# Editing an antibody Fv against a DUF2653 protein

The target, a DUF2653 domain-containing protein from Bacilli: MEKLTLLEQDLINAVCLFHAKFKNTAPEDVEVELMYDDVAGYSAEAFYNGQLDVYNSVNFIMALRLYIDEQLGRDSMSARISLAIDDEEGMIAHVEF

The starting Fv: VH: EVQLVQSGAEVKKPGSSVKVSCKASGYTSNVYWIHWVRQAPGQGLEWIGEIFVYWETTKYNQKFKDRATLTVDKSTSTAYMELSSLRSEDTAVYYCARSPPPDHSYGFDVWGQGTLVTVSS VL: DIQMTQSPSSVSASVGDRVTITCKASQSIDDNLAWYQQKPGKSPKLLIYKTGNLGSGVPSRFSDSGSGTDFTLTISSLQPEDFATYFCQQLYDDPWTFGGGTKVEIK

Predicted complex (target, then binder):
Amino acid sequence: MEKLTLLEQDLINAVCLFHAKFKNTAPEDVEVELMYDDVAGYSAEAFYNGQLDVYNSVNFIMALRLYIDEQLGRDSMSARISLAIDDEEGMIAHVEF
Amino acid sequence: EVQLVQSGAEVKKPGSSVKVSCKASGYTSNVYWIHWVRQAPGQGLEWIGEIFVYWETTKYNQKFKDRATLTVDKSTSTAYMELSSLRSEDTAVYYCARSPPPDHSYGFDVWGQGTLVTVSS
Amino acid sequence: DIQMTQSPSSVSASVGDRVTITCKASQSIDDNLAWYQQKPGKSPKLLIYKTGNLGSGVPSRFSDSGSGTDFTLTISSLQPEDFATYFCQQLYDDPWTFGGGTKVEIK
């Protein structure tokens, strides 16, 4: 059993990469803001070309799985992923293989 | 320009299976869903299921879960829907349609031309 | 499953008329509604998504309104190419159910 932690910048990069792949653009063209709400939960907003798109917690996790597959070279579908707020690191993800 | 091009019409006997193909042309990333929707003559639209192309993960309308199988060949950008144990009630036009991320609320923005499947004894 | 009830089932109208079609969800779907146009022998075409967002290339005479359970599609001035069947679809929870359709016919 292997564990790793994705930090806030990793989460931002994951959504940038995922959205850029959908928009057929470069990740640096996408701006991302991570969000947490006690009722709605974790989400991310991606801004590209004047358009805002919202990633709810399900779709946010999908972006993280793609990041794990492509950037870390690991099998994300065998992983348990959970989002959390850390007092020092901000929003993070715990990944267990 | 992204298009979905489906296989041709089929005539099938009750109890057999049909497999309809849906090829994406104009090649984009494989980060999207392919949905299958059918329309019986003179009737409305009925969602069968979906496949997320990148991971090939599926979700089915419970009505079809025991008879429908959705697959994709990522190397050819072609999705497939197989429907088994055909009955005359399955006579319909079968469509594939795409929905983009982040979620389905953006609608089914690209549709195939449809495939008529006729089930007759 | 979320049921979508569409009315009327058909409407006869003349070119230039204002046409309104309604769609009612069996539970709140917030703004997760799409509208499609289907001409005879053709596949559906996306008109509007997430209530208020026009699909690509869709003329501005098409608009919609609503939230929660009650939604309307409006064609402000009917054109010859608008004679078709219109469907709503909820995209809040699976299965992604459609309304029964409204056929817009020449009077």
């Amino acid at each position: 059993m292997e564990k790793l932690t994705l930090l806030e910048q990793d989460l931002i990069n994951a959504v940038c990469l995922f959205h850029a792949k959908f928009k057929n653009t470069a990740p640096e063209d996408v701006e991302v803001e991570l969000m947490y709400d006690d009722v709605a939960g974790y989400s991310a907003e991606a801004f590209y070309n004047g358009q805002l798109d919202v990633y709810n917690s399900v779709n946010f996790i999908m972006a993280l799985r793609l990041y794990i597959d492509e950037q870390l070279g690991r099998d994300s579908m065998s992983a348990r992923i959970s989002l959390a707020i850390d007092d020092e690191e901000g929003m993070i993800a715990h990944v267990e293989f | 320009e992204v298009q979905l091009v489906q296989s041709g019409a089929e005539v099938k006997k009750p109890g057999s299976s049909v497999k309809v193909s849906c090829k994406a042309s104009g090649y984009t990333s494989n980060v999207y869903w392919i949905h299958w929707v059918r329309q019986a003559p003179g009737q409305g639209l009925e969602w069968i299921g979906e496949i997320f192309v990148y991971w090939e993960t599926t979700k089915y309308n419970q009505k079809f879960k025991d008879r429908a199988t959705l697959t994709v060949d990522k190397s050819t950008s072609t999705a497939y829907m197989e429907l088994s144990s055909l009955r005359s009630e399955d006579t319909a036009v079968y469509y594939c349609a795409r929905s983009p991320p982040p979620d389905h609320s953006y609608g089914f923005d690209v549709w195939g031309q449809g495939t008529l499947v006729t089930v007759s004894s | 499953d979320i049921q979508m009830t569409q009315s009327p089932s058909s409407v006869s109208a003349s070119v230039g008329d204002r046409v309104t079609i309604t769609c009612k969800a069996s539970q709140s779907i917030d703004d997760n509604l799409a509208w499609y146009q289907q001409k005879p022998g053709k596949s559906p075409k996306l008109l509007i998504y997430k209530t208020g967002n026009l699909g690509s290339g869709v003329p501005s005479r098409f608009s919609d309104s609503g939230s929660g359970t009650d939604f309307t599609l409006t064609i402000s001035s009917l054109q010859p190419e608008d004679f078709a069947t219109y469907f709503c679809q909820q995209l809040y929870d699976d299965p992604w159910t459609f309304g029964g359709g409204t056929k817009v016919e020449i009077k």

The site combines helical target residues (Phe18, Lys21, Phe22, Met62, Arg65, Leu66, Asp69, Glu70, Met77) with a strand running from Asp53 to Tyr55. HC and LC mark the antibody's heavy and light chains, each numbered sequentially rather than by an antibody scheme. All structures and binding outcomes here are computed, not measured.

## CDR-H2 and the helix around target Leu66

With HC Trp55Gln, the complex is predicted to form far less readily than with the starting Fv, our initial working design. The tryptophan lies against target Met62, Arg65, Leu66 and Met77 and hydrogen-bonds to Asp69. The variant cannot be placed reliably, but glutamine is probably too polar and slender for this largely hydrophobic patch.

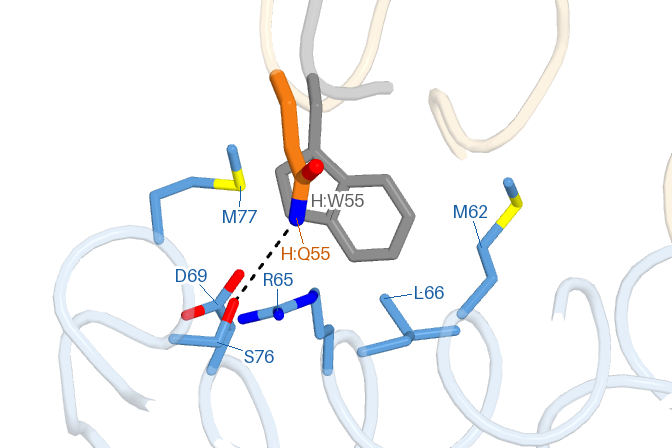
HC Trp55Gln, with the old side chain gray, the new one orange, and target residues including Met62, Leu66 and Asp69 blue. The close-ups each come from a single predicted structure, whose polar contacts are dashed; the text goes by what most predictions agree on, which may be fewer bonds.

The predicted outcome of HC Trp55His is a much less stable complex. Again there is no trustworthy pose. Histidine keeps a ring and can donate a hydrogen bond, so the result suggests that the patch needs more nonpolar surface than imidazole offers.

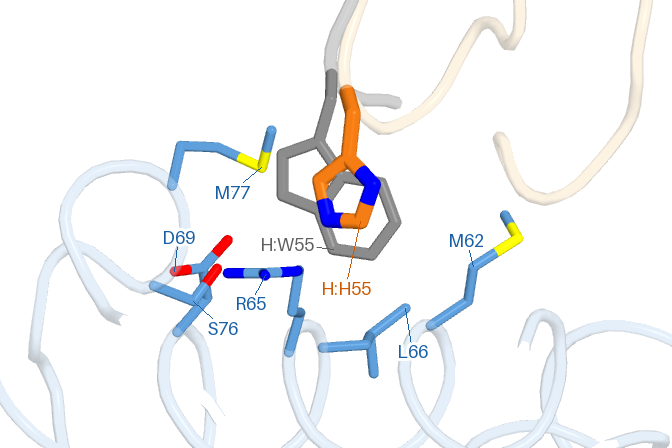
HC Trp55His laid onto the earlier design's pose, with target Met62, Arg65, Leu66 and Met77.

The HC Tyr54Val edit compromises predicted affinity. Tyrosine rests on target Leu66, Asp69 and Glu70 and hydrogen-bonds to Glu70. The variant's placement is uncertain, but valine has neither that reach nor a hydroxyl. The starting Fv remains the working design.

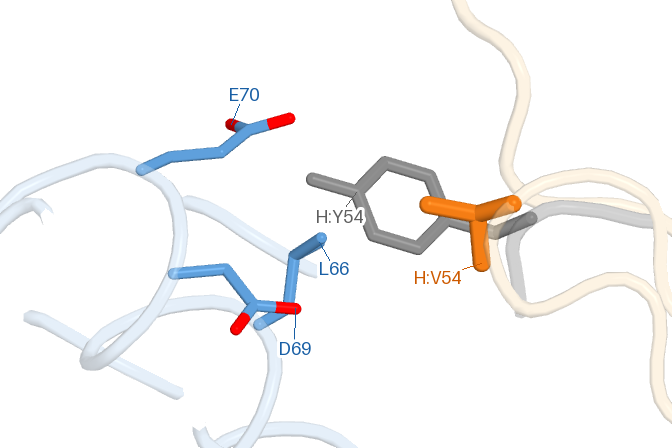
HC Tyr54Val beside target Leu66, Asp69 and Glu70.

## CDR-H1 and CDR-H3 around target Phe18 and Phe22

Once HC Val31Leu is made, the binder is expected to grip more tightly, and this becomes the working design. Leucine keeps valine's contacts with target Phe18 and Lys21 and also reaches Leu66. Elsewhere, HC Ser29 loses its hydrogen bond to the target Lys21 backbone, and HC Pro102 trades packing on target Asp53 and Val54 for Asn59. Bridging two hydrophobic spots plausibly outweighs those losses.

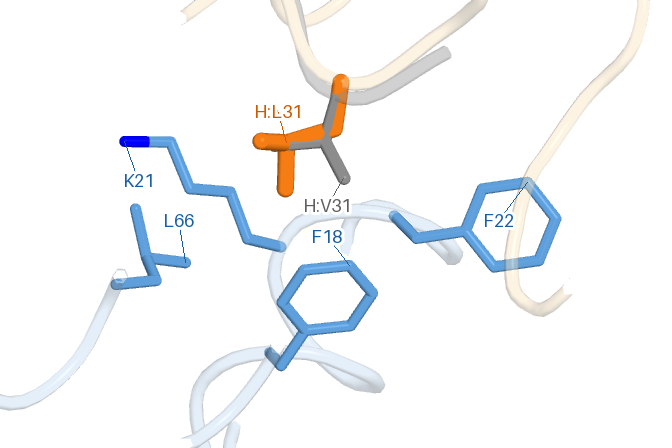
HC Val31Leu among target Phe18, Lys21, Phe22 and Leu66.

If HC Pro100Val is applied, predicted binding goes up, so this edit is carried forward too. Proline touches target Phe22, whereas valine makes no consistent target contact. The contacts therefore don't explain the gain, although releasing proline's backbone constraint might let the loop settle better.

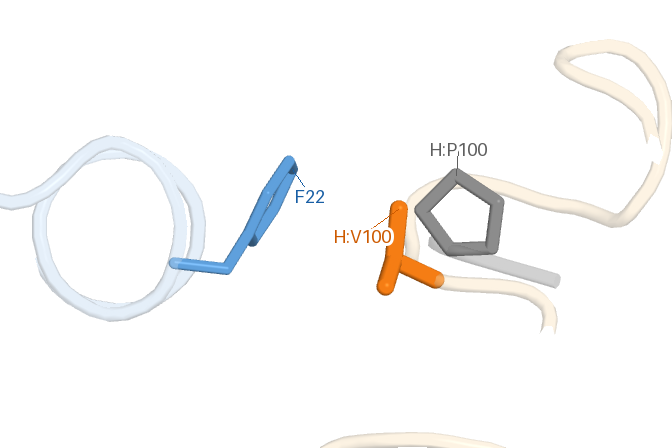
HC Pro100Val near target Phe22.

If HC Pro102Val were made, modelled binding would probably be about the same, so proline stays. In the current working design it touches target Phe22 and Tyr55, and valine adds Phe18 and Asp53. HC Pro101 gains packing and a backbone hydrogen bond with target Asn59, and HC Asp103 forms a salt bridge with target Lys23. However, HC Tyr106 loses its hydrogen bond to target Asp53. Extra contacts need not add up to a better interface.

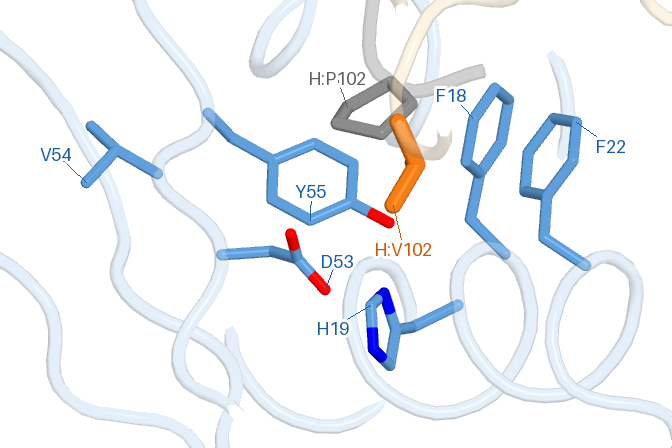
HC Pro102Val with target Phe18, Phe22, Asp53 and Tyr55.

## CDR-H2 and CDR-L2

With HC Trp55Phe, the complex is predicted to form more readily, and the edit joins the working design. Phenylalanine still covers target Met62, Arg65, Leu66 and Met77, but gives up the hydrogen bond to Asp69. HC Tyr54 switches its own hydrogen bond from target Glu70 to Asp69. Taken with the glutamine and histidine trials, this suggests that a hydrophobic ring matters more at HC 55 than a hydrogen-bond donor.

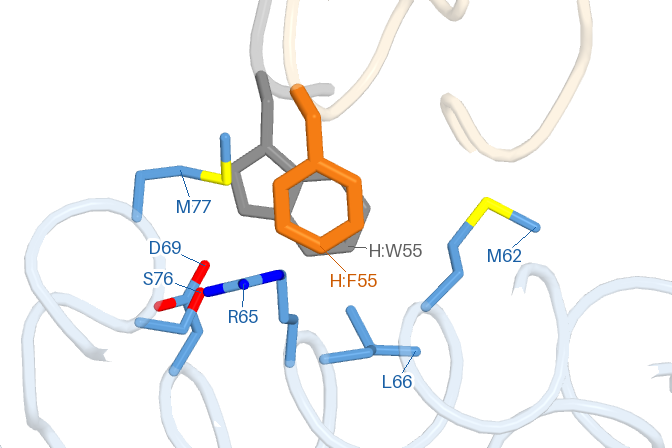
HC Trp55Phe with target Met62, Arg65, Leu66, Asp69 and Met77.

The computed outcome of LC Thr51Ala is an essentially unchanged complex, and the edit is not kept. Neither residue makes lasting contact with the target, which fits an interface built by the heavy chain.

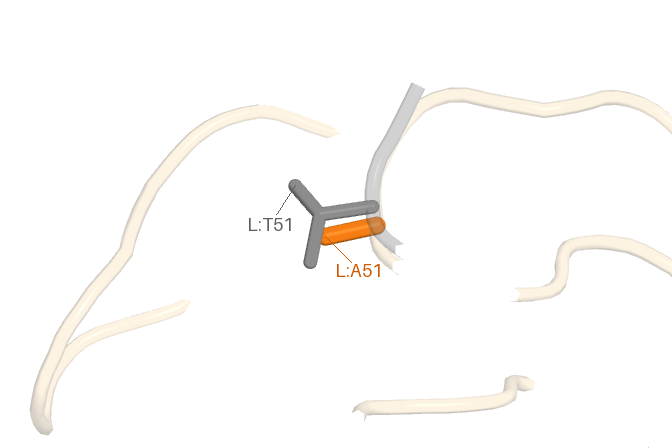
LC Thr51Ala, with no target residue close enough to draw.

## The target's aromatic patch and acidic edge

The HC Pro101Met edit severely compromises predicted affinity. Proline sits against target Phe18 and Phe22, while methionine meets Phe22 and Asp53. HC Leu31 also loses target Phe18, and HC Pro102 leaves target Asp53 and Val54 for Phe22 and Asn59. HC Trp33 picks up target Phe22, apparently too little to offset the disturbed packing.

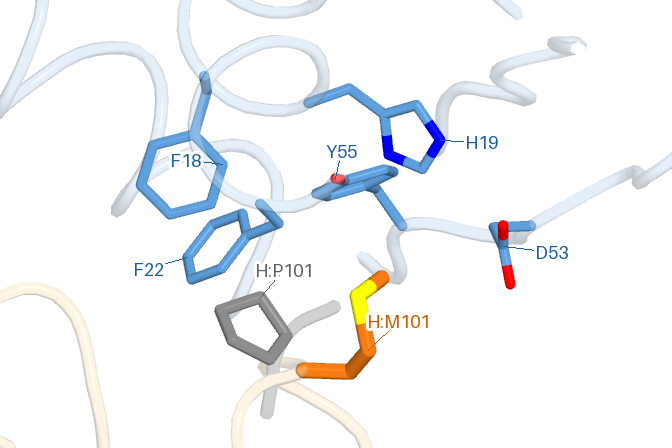
HC Pro101Met with target Phe18, Phe22, Asp53 and Tyr55.

Once HC Tyr54Ala is made, the binder is expected to hold far more loosely than the working design. Tyrosine now leans on target Leu66 and hydrogen-bonds to Asp69. Alanine keeps neither interaction, presumably because a methyl group cannot span the gap.

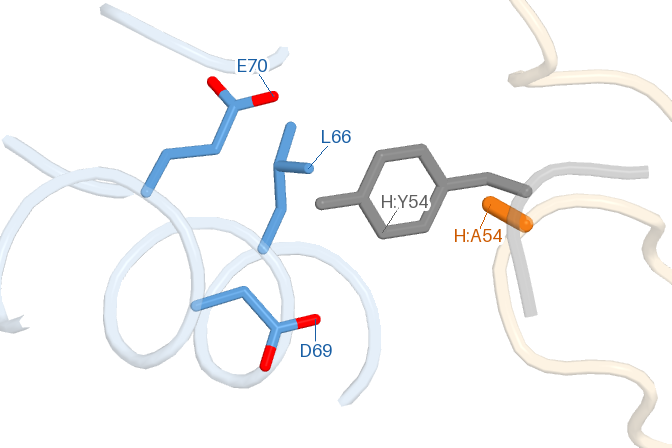
HC Tyr54Ala beside target Leu66, Asp69 and Glu70.

If HC Tyr54Arg is applied, predicted binding goes down, though less steeply than with alanine. Arginine forms salt bridges with target Asp69 and Glu70 but gives up Leu66, and HC Pro102 loses target Val54. Pairing charges carries a desolvation cost, so these bridges may not repay the lost ring packing. Tyrosine stays.

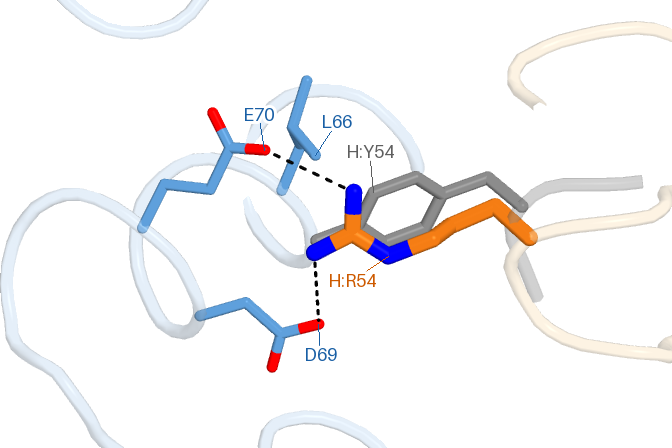
HC Tyr54Arg beside target Leu66, Asp69 and Glu70.

If HC Pro101Trp were made, modelled binding would probably be badly compromised. The indole spreads over target His19, Phe22, Lys23, Asp53 and Tyr55 but misses proline's partner Phe18. HC Trp33, Tyr54 and Pro102 gain contacts with target Phe22, Glu70 and Phe18, respectively. Yet as with methionine, HC Leu31 loses target Phe18, and HC Pro102 loses target Asp53 and Val54. The larger residue seems to make its contacts at its neighbours' expense.

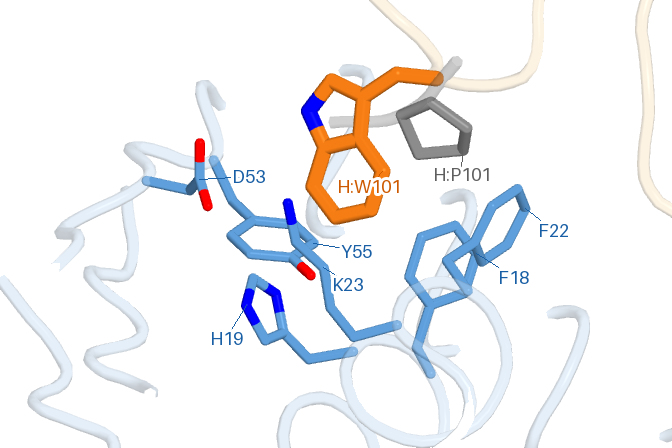
HC Pro101Trp with target Phe18, His19, Phe22, Lys23, Asp53 and Tyr55.

## CDR-H1 between target Phe18 and Leu66

With HC Leu31Gly, the complex is predicted to form far less readily. Leucine's contacts with target Phe18, Lys21 and Leu66 vanish, and glycine only grazes Phe22. HC Tyr54 moves its hydrogen bond from target Asp69 to Glu70, and the HC Pro101 backbone gains one to target Lys23. Neither appears to make up for the missing hydrophobic bridge.

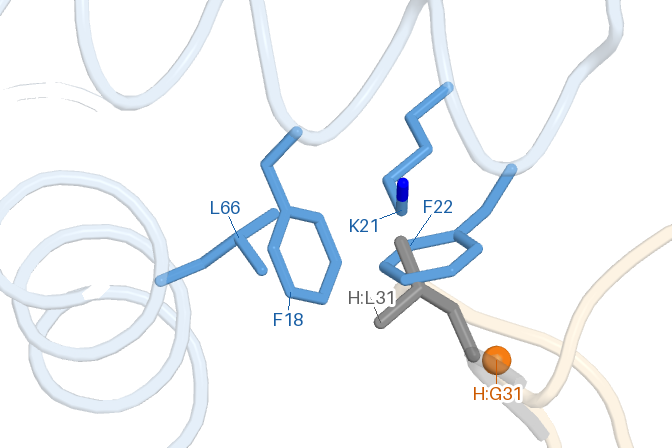
HC Leu31Gly among target Phe18, Lys21, Phe22 and Leu66.

The predicted outcome of HC Leu31Tyr is a strongly destabilized complex, so leucine stays. Tyrosine retains target Lys21 and Leu66 and hydrogen-bonds to Glu70, but loses Phe18, while HC Pro102 loses target Val54. Valine and leucine both touch target Phe18, whereas glycine and tyrosine do not, which points to a need for a medium aliphatic side chain.

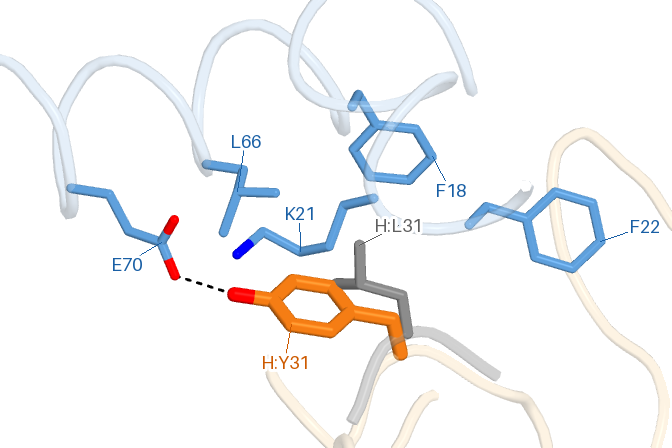
HC Leu31Tyr with target Phe18, Lys21, Leu66 and Glu70.

## CDR-H3 between the target's strand and helices

The HC Asp103Asn edit lowers predicted affinity and is dropped. Both residues merely brush target Val54 and Asn59, though HC Pro102 loses its packing on target Val54. The direct contacts don't explain the decline; the charge may matter at longer range or for loop shape.

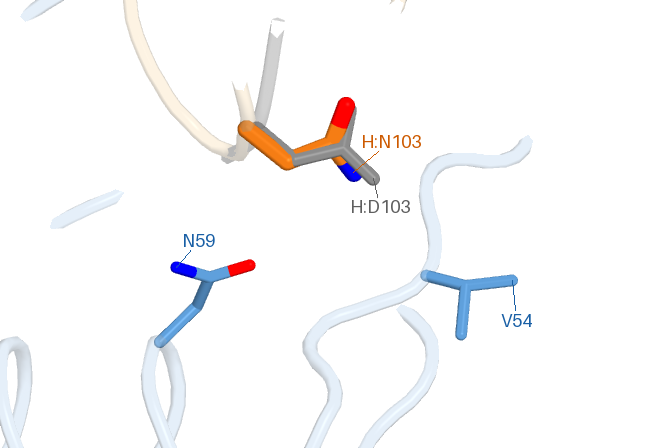
HC Asp103Asn near target Val54 and Asn59.

Once HC Pro101Leu is made, the binder is expected to grip far more loosely, so proline stays. Leucine touches target Phe22 and Lys23 instead of Phe18 and Phe22, and the binder shifts on the target. Again HC Leu31 loses target Phe18, and HC Pro102 loses target Asp53 and Val54. Methionine, tryptophan and leucine share these losses, suggesting that proline's compact, rigid ring keeps the surrounding contacts in register.

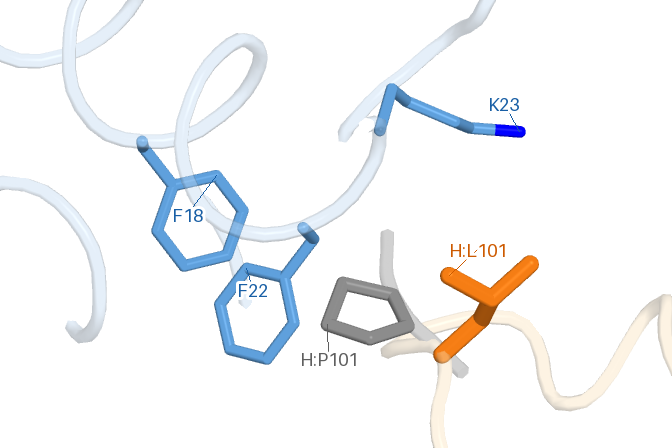
HC Pro101Leu with target Phe18, Phe22 and Lys23.

## The whole interface

The best design overall carries HC Val31Leu/Trp55Phe/Pro100Val. It is predicted to bind far better than the start, and its interface is modelled with confidence.

Its sequence: VH: EVQLVQSGAEVKKPGSSVKVSCKASGYTSNLYWIHWVRQAPGQGLEWIGEIFVYFETTKYNQKFKDRATLTVDKSTSTAYMELSSLRSEDTAVYYCARSVPPDHSYGFDVWGQGTLVTVSS VL: DIQMTQSPSSVSASVGDRVTITCKASQSIDDNLAWYQQKPGKSPKLLIYKTGNLGSGVPSRFSDSGSGTDFTLTISSLQPEDFATYFCQQLYDDPWTFGGGTKVEIK

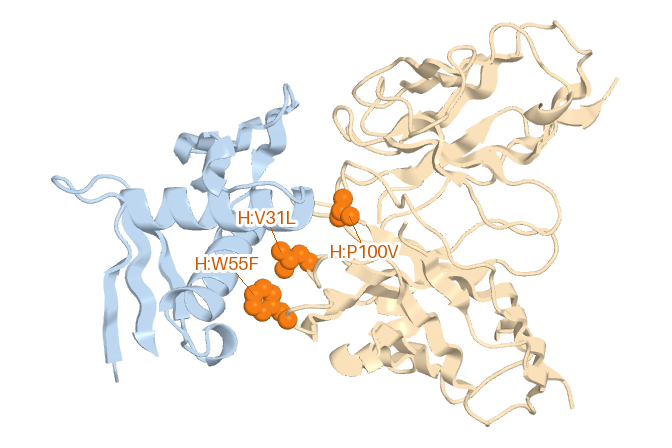
The final complex, with the target pale blue, the binder pale orange and the side chains changed by HC Val31Leu/Trp55Phe/Pro100Val as orange spheres.

The predictions favor well-fitted hydrophobic side chains on the heavy-chain loops. HC 31 does best with leucine, linking target Phe18, Lys21 and Leu66. HC 55 prefers a nonpolar ring over target Met62, Arg65, Leu66 and Met77. HC 54 suits tyrosine, which both packs on target Leu66 and hydrogen-bonds to Asp69.

In CDR-H3, they favor proline at HC 101 against target Phe18 and Phe22, and accept proline or valine at HC 102 beside the strand. HC Val100 and Asp103 are preferred for reasons the contacts leave open. HC Trp33 and Phe52 on target Met62, and HC Tyr106 on target Asp53, complete the interface but are untested.

The predictions argue against polar replacements at HC 55, short or positively charged ones at HC 54, glycine or tyrosine at HC 31, and bulky residues at HC 101. Be especially wary of edits that add contacts while pulling HC Leu31 off target Phe18.